Fitting an antibody to a bacterial UPF0102 protein, swap by swap

The starting design is an antibody Fv whose heavy chain (HC) and light chain (LC) sit side by side on the bacterial UPF0102 protein SAMN05444682_1052. Every structure and outcome here is a prediction from a structural model, plausible but untested by experiment. Residues are numbered sequentially along each chain, and those without an HC or LC prefix belong to the target.

Target: MSKSLQTGIQGEDVAVQLLKQQGYRIRCRNWRYKNLEVDVIAEEENILVFIEVKTRAHHAYGMPYEFVDAAKQAKLIRAANQYIAANRYGGEIRFDVVSILYSRENNTYNTRLIRDAFWPD

Starting design: VH: EVQLEESGGGLVTPGGSLRLSCAASGYDFSKFSMSWVRQTPEKRLEWVAFIRVSGSFISYPDTVKGRFTISRDDAKNTLYLQMSSLQSEDTAMYYCTRDIQRSFVYWGRGTTLTVSS VL: QAVVTQESALTTSPGETVTLTCRSSTGAITDTQNVNWVQEKPDHLFTGLIGAFNIRAAGVPVRFSGSLIGGKAALTITGAQTEDEAIYFCALGYNRTWVFGGGTKLTVL

Predicted starting complex, target first:
């Protein structure tokens, strides 16, 4: 229990658990290519989903942290392009965000799944 | 082989309504987003509607918003465009396209809509 | 409203390399913007050539390639063929919408 509170990898484990409960099938975690990375790559029904996991710890409820800034969005879009080319994927894609607020006092996670969180132009 | 076949075009008067259909075959229709694109008599292409896989998201340009409705029936492999309040500037050849990662790769042969008094 | 601008016409010869361009009125086109290239041949035959991320559609000859040059999208035909005579449209993505360019008529003589 306490070991999982000290690393960002615990937030990702919580996110993966949520995604599975929501019917996602996990393809890959911590995908990397050069300076590109994706926290989770999964499928929901007929859509390939690239997922950013955002974790923060706070004793009190903090401000929402679900938005991905433009620079990170661009990196995720480039990562998706590289992944779909390398895997010859020809179907639909989507970008989701999982927001996780961890309460150290209660050892609890508050999670939100934001489907289709942003779109490329 | 992917095939898209539009139908339902015709001659209508201004203010009229018409429904276009697009029959899809040669691929799993339920796995792909679809669009309607039109070519005007001046040979300009205009995107007019988009529907995401499973119908989860729909968008239109301002020029047709509120007058056109895109829909899909995945069980029948059919895409629809319900058009109302038609005006002369809606005169065009209407194409359905299979949208792959927001790309217009496969096109039908089109169906003609003429709006004229 | 965004305006997408293309050359109205270009002429080339068999075996030559020709580049068609596509410009956005809103600024430089970035590598994350959706860019599509579509070919129209006689009798309203439309074929997608290049899709998002400059990915060539299946069955499209390798002489067709998409790129970004100087803030514009570009379609390059390396070693043009007589059958490449057609009208070429680009489409640019703008936040869940698309805008087509006016098309470039390519003549191969």
């Amino acid at each position: 229990m306490s070991k999982s509170l000290q690393t960002g990898i615990q937030g990702e484990d919580v996110a993966v658990q949520l995604l599975k409960q929501q019917g996602y099938r996990i393809r890959c975690r911590n995908w990397r290519y050069k300076n590109l990375e994706v926290d989770v790559i999964a499928e929901e029904e007929n859509i390939l989903v690239f997922i950013e996991v955002k974790t923060r710890a706070h004793h009190a409820y903090g401000m929402p942290y679900e938005f991905v800034d433009a620079a990170k969005q661009a990196k995720l879009i480039r990562a998706a392009n590289q992944y779909i080319a390398a895997n010859r994927y020809g179907g639909e894609i989507r970008f989701d965000v999982v927001s996780i607020l961890y309460s150290r006092e209660n050892n609890t996670y508050n999670t939100r799944l934001i489907r289709d969180a942003f779109w490329p132009d | 082989e992917v095939q898209l076949e539009e139908s339902g075009g015709g001659l209508v008067t201004p203010g009229g309504s018409l429904r276009l259909s697009c029959a899809a075959s040669g691929y799993d229709f339920s796995k792909f987003s679809m669009s309607w694109v039109r070519q005007t008599p001046e040979k300009r292409l205009e995107w007019v509607a988009f529907i995401r896989v499973s119908g989860s998201f729909i968008s239109y340009p301002d020029t047709v918003k509120g007058r056109f409705t895109i829909s899909r029936d995945d069980a029948k492999n059919t895409l629809y465009l319900q058009m109302s309040s038609l005006q002369s500037e809606d005169t065009a050849m209407y194409y359905c396209t299979r949208d792959i990662q927001r790309s217009f790769v496969y096109w039908g042969r089109g169906t003609t809509l003429t709006v004229s008094s | 409203q965004a305006v997408v601008t293309q050359e109205s016409a270009l002429t080339t010869s068999p075996g030559e390399t020709v580049t068609l361009t596509c410009r956005s009125s809103t600024g430089a086109i970035t590598d994350t913007q959706n860019v599509n290239w579509v070919q129209e041949k006689p009798d309203h035959l439309f074929t997608g050539l290049i899709g998002a991320f400059n990915i060539r559609a299946a069955g499209v000859p390798v002489r067709f390639s998409g790129s970004l040059i100087g803030g514009k999208a570009a379609l390059t035909i390396t070693g043009a063929q007589t059958e490449d005579e057609a009208i070429y449209f680009c489409a640019l993505g703008y936040n869940r919408t698309w805008v087509f360019g006016g098309g470039t008529k390519l003549t191969v003589l």

The heavy chain covers a loop and the strand that follows it. HC R52 forms salt bridges with E92 and D116 and a hydrogen bond to the backbone of I93, while HC Q101 bonds to the backbone of Y89 and G91. The light chain lies along a helix, where LC D31 pairs with R78, and also meets the target's tail at W119 and D121.

Where does a candidate with HC S30E, LC T32N, LC F53I and LC G93L stand against the starting design? It is predicted to fall far behind. The model cannot place it reliably, so there are no new contacts to read. LC T32 originally rests against A74, I77 and R78, and LC F53 against I77 and N81. LC G93 only grazes D121, and HC S30 has no lasting contact. Disturbing both helix contacts may be costly, but no single swap can be blamed.

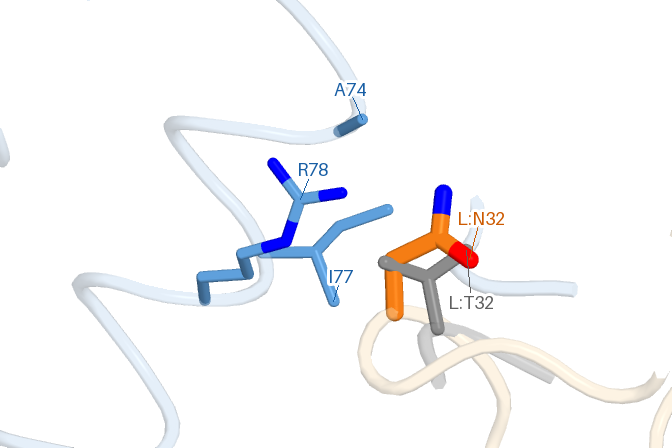
LC T32N beside target A74, I77 and R78, with the old side chain gray, the new one orange and the target's residues blue. The close-ups each come from a single predicted structure, whose polar contacts are dashed; the text follows the consensus of the predictions, so the two can differ.

Would LC Q33H alone make the antibody bind any differently? Yes, more weakly, according to the model. In the first light-chain loop, histidine lies against D121 just as glutamine does, but the backbone hydrogen bond from LC N95 to D121 disappears. The stiffer ring may unsettle the tail in this setting.

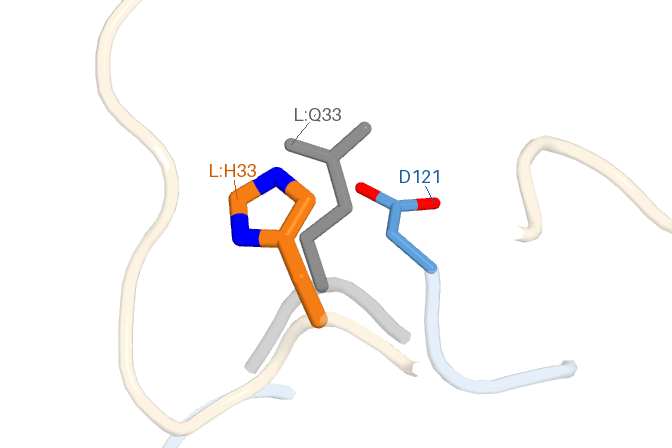
LC Q33H with target D121.

Could LC D31Y boost binding? No, it is predicted to reduce binding sharply, and no dependable pose emerges. The aspartate forms a salt bridge with R78 on the helix. Tyrosine is bulky and neutral, so the likely cost is the loss of that charge pairing.

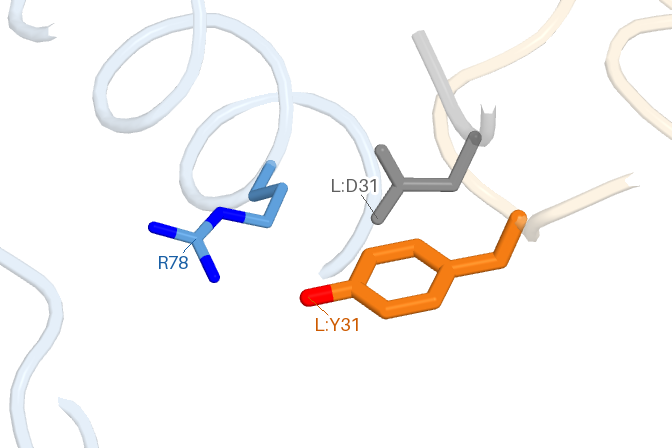
LC D31Y with target R78.

Can we order HC R52K without worrying about losing binding? No, predicted binding drops steeply, and the model finds no convincing placement. Lysine keeps the positive charge, but arginine's flat, branched tip can donate hydrogen bonds in several directions. That is probably what lets it hold E92, D116 and the I93 backbone together from the second heavy-chain loop.

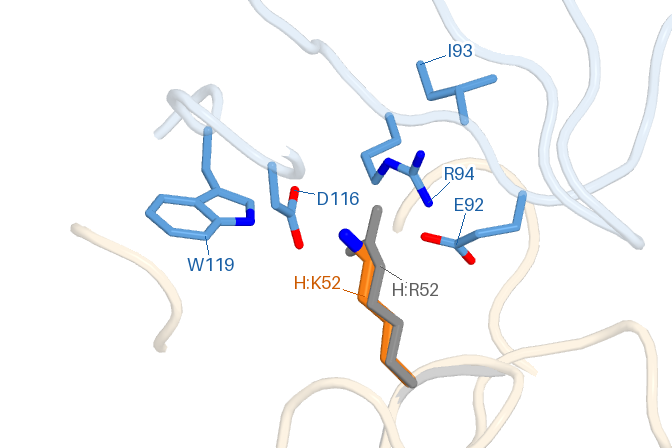
HC R52K laid onto the earlier design's pose, with target E92, I93, R94, D116 and W119.

Is LC G93L on its own predicted to give the better binder? No, a far worse one. Where glycine in the third light-chain loop just brushes D121, leucine presses against W119, and the antibody shifts. Fresh contacts appear, including a hydrogen bond from HC Q101 to D116, but HC R52 loses both E92 and the I93 backbone. There seems to be too little room for leucine in the original pose, so the starting design remains the best design so far.

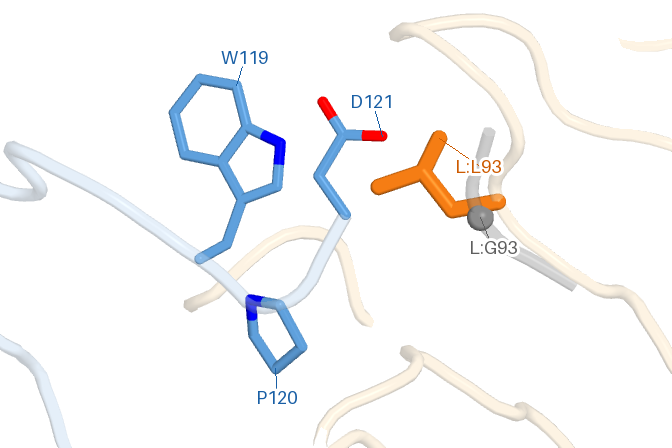
LC G93L with target W119, P120 and D121, the old binder laid onto the new pose.

What do HC V53I, LC T32V, LC Q33H and LC I55R together do to binding strength? Predicted strength increases, and this candidate becomes the best design so far, with all four swaps carried forward. HC I53 keeps valine's contacts with I47 and E92. LC V32 keeps threonine's with A74, I77 and R78, offering a fully nonpolar side chain to a largely greasy patch. LC H33 still meets D121.

The clearest change is at LC 55, where isoleucine hardly reaches N81 and I84. Arginine hydrogen-bonds to the side chain and backbone of N81 and leans on I84. LC R96 also gains a bond to the A117 backbone. The credit belongs to the group, which includes a histidine swap that does worse alone. This time the LC N95 bond survives.

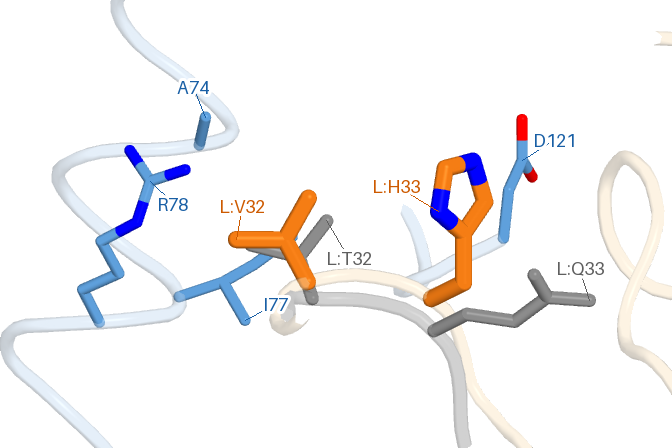
LC T32V and LC Q33H with target A74, I77, R78 and D121.

Where does HC R102F stand relative to the best design so far? It comes out ahead in predicted binding and takes over. In the third heavy-chain loop, arginine touches only W119, whereas phenylalanine nestles among I93, F95, W119 and P120. LC R96 picks up contact with F118, although its bond to A117 and the LC R55 bond to the N81 backbone are lost. Filling a hydrophobic pocket with an aromatic ring apparently outweighs those losses.

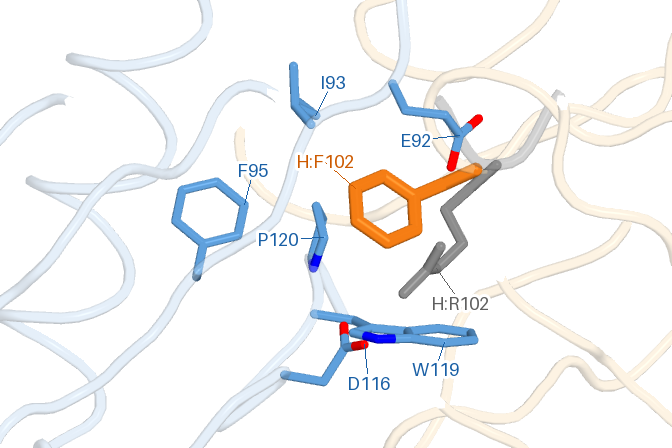
HC R102F with target E92, I93, F95, D116, W119 and P120.

Would HC F102Y change binding? No, the prediction is essentially the same, and phenylalanine stays. Tyrosine keeps the same pocket contacts and adds a hydrogen bond to the I93 backbone, while LC R96 loses touch with F118. The ring seems to be what matters, and the new bond may only repay the cost of taking a hydroxyl out of water.

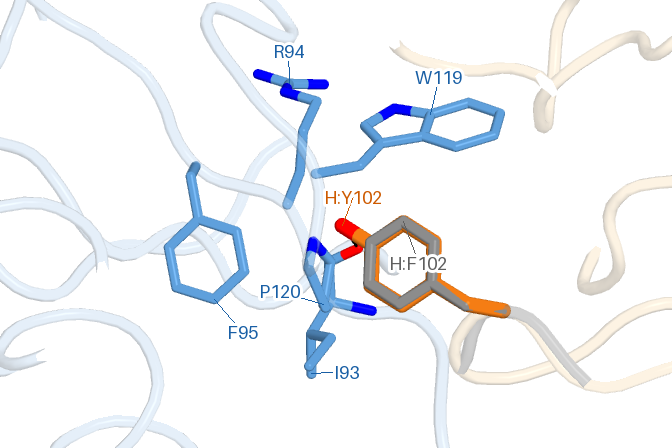
HC F102Y with target I93, R94, F95, W119 and P120.

Could HC F57R, HC I100N, LC F53W and LC G93V together strengthen binding? No, they are predicted to weaken it greatly. HC R57 gains a salt bridge with D116 but gives up phenylalanine's contact with W119. HC N100 trades contact with G91 and E92 for a hydrogen bond to the G90 backbone, and LC V93 only skims the tail, much like glycine.

LC W53 no longer holds the target, whereas phenylalanine there touches I77, N81, I84 and I93. HC R52 also loses its bond to the I93 backbone. The new polar contacts apparently cannot make up for all this, though the blame cannot be divided among the swaps.

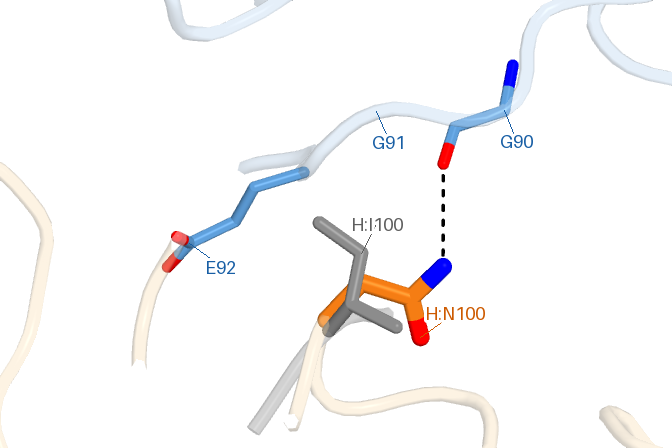
HC I100N with target G90, G91 and E92.

Is HC Q101E safe to order without losing binding? No, binding is expected to drop a long way. Glutamine's amide bonds to the backbone of Y89 and G91, while glutamate is left faintly touching G91, and HC R52 again loses the I93 backbone. The two side chains are nearly the same shape, but charged glutamate cannot donate a hydrogen bond to a backbone carbonyl, which probably explains the fall.

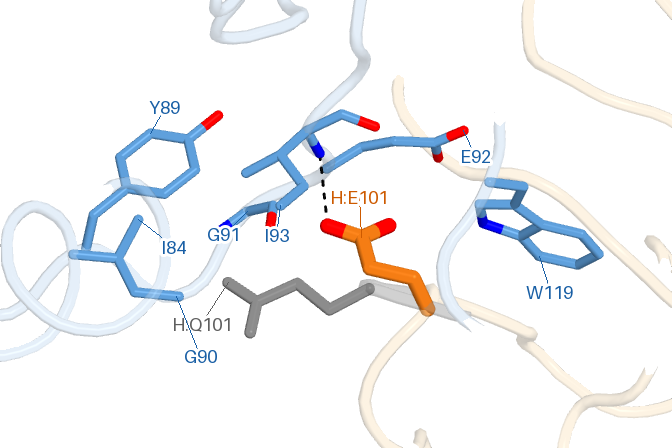
HC Q101E with target I84, Y89, G90, G91, E92, I93 and W119.

Is HC I100D predicted to be the better binder? No, it is comparable, and isoleucine stays. Isoleucine rests on G91 and E92, while aspartate makes no consistent contact. HC S33 gains a backbone hydrogen bond to E92 and HC Q101 reaches G90, but HC F102 loses F95 and LC F53 loses I77. These changes may cancel out, and the side chain at HC 100 appears to contribute little itself.

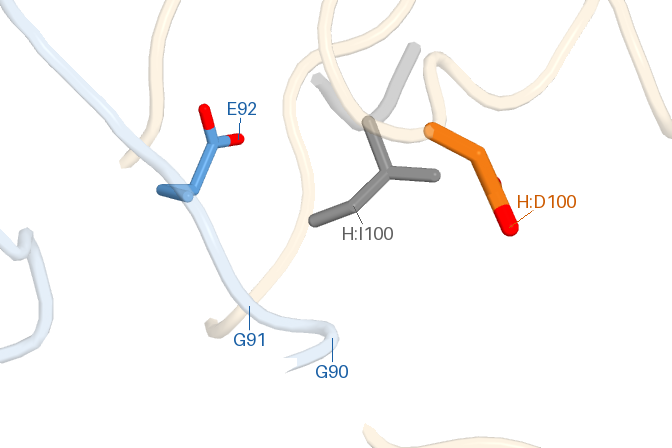
HC I100D with target G90, G91 and E92.

What is the impact of combining HC I100T, LC D31I, LC V32G and LC Y94L? Predicted binding strength decreases drastically, leaving no trustworthy pose. The swaps remove the charge that pairs with R78 and the valine that covers A74, I77 and R78. Those are the natural suspects, since HC 100 tolerates aspartate and LC Y94 only brushes D121, but this candidate cannot separate them.

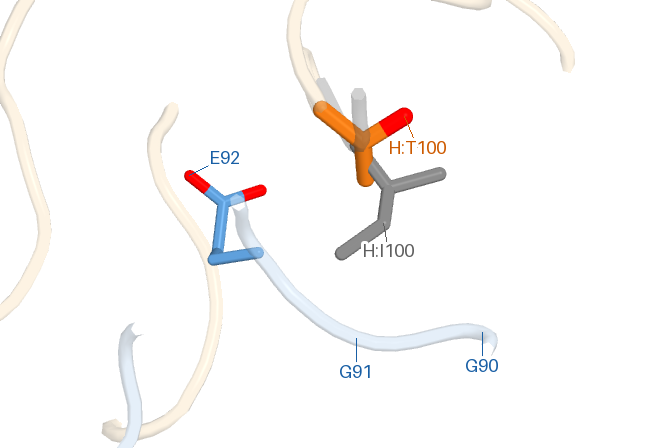
HC I100T laid onto the earlier design's pose, with target G90, G91 and E92.

How does a candidate with HC S33D, LC F53P, LC Y94M and LC N95L compare with the best design so far? It lands far behind in the prediction, and its position on the target is unresolved. HC S33 normally hydrogen-bonds to E92, so aspartate would set one acid against another. Proline removes the LC F53 ring from the helix, and the other swaps alter the loop where LC Y94 grazes D121 and LC N95 bonds to it. Any of these could contribute.

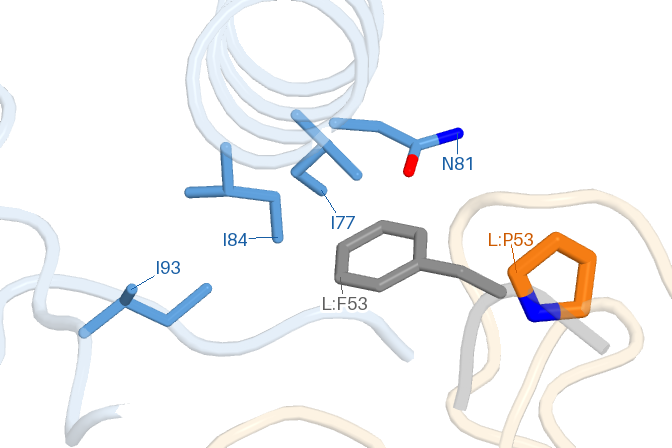
LC F53P laid onto the earlier design's pose, with target I77, N81, I84 and I93.

Would HC F50I, LC Y94K, LC R96Y and LC W98F leave the antibody binding any differently? Yes, it is modelled as binding much more weakly. LC R96 bonds to the D116 backbone and touches F118 and W119. Tyrosine there makes backbone bonds with F118 and P120 and touches D116, W119 and P120, while LC K94 stays as peripheral as the residue it replaces. However, HC F50 and LC W98 both lie against W119, and their smaller replacements lose hold of the target. HC F57 slips off W119 too. Stripping away that aromatic cover is a plausible cause, though no swap is isolated.

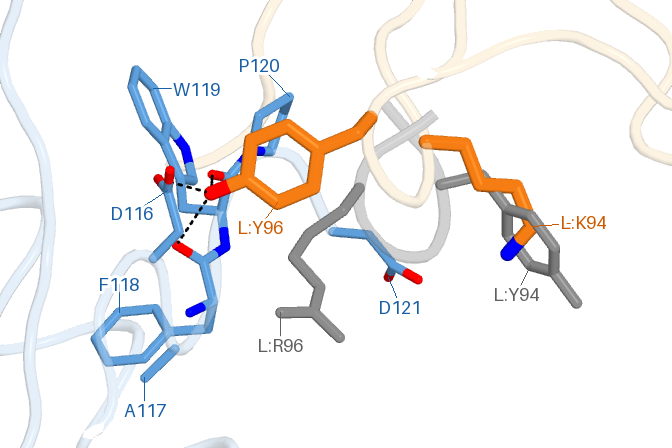
LC R96Y and LC Y94K with target D116, A117, F118, W119, P120 and D121.

The best design overall carries HC V53I, HC R102F, LC T32V, LC Q33H and LC I55R. It is predicted to bind far better than the starting design, and the model is confident in its interface.

Final design: VH: EVQLEESGGGLVTPGGSLRLSCAASGYDFSKFSMSWVRQTPEKRLEWVAFIRISGSFISYPDTVKGRFTISRDDAKNTLYLQMSSLQSEDTAMYYCTRDIQFSFVYWGRGTTLTVSS VL: QAVVTQESALTTSPGETVTLTCRSSTGAITDVHNVNWVQEKPDHLFTGLIGAFNRRAAGVPVRFSGSLIGGKAALTITGAQTEDEAIYFCALGYNRTWVFGGGTKLTVL

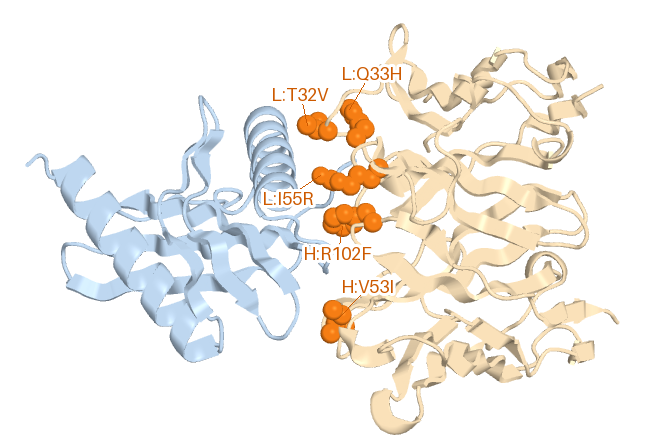
The whole final complex, with the target pale blue, the binder pale orange and the side chains that differ from the start as orange spheres.

For this target, the predictions favor an aromatic ring, phenylalanine or tyrosine, at HC 102 in the pocket formed by I93, F95, W119 and P120. They favor arginine at HC 52 to span E92, D116 and the I93 backbone, glutamine at HC 101 to bond with the Y89 and G91 backbone, and aspartate at LC 31 opposite R78. With less certainty, because these positions change only in groups, they favor LC V32, LC F53 and LC R55 along the helix, and aromatic side chains at HC 50, HC 57 and LC 98 around W119.

HC 100 appears to have some freedom. The predictions argue against crowding LC 93, where glycine fits and leucine displaces the antibody, and against look-alike swaps such as lysine at HC 52 or glutamate at HC 101, which keep the charge or the shape but cannot offer the same hydrogen bonds.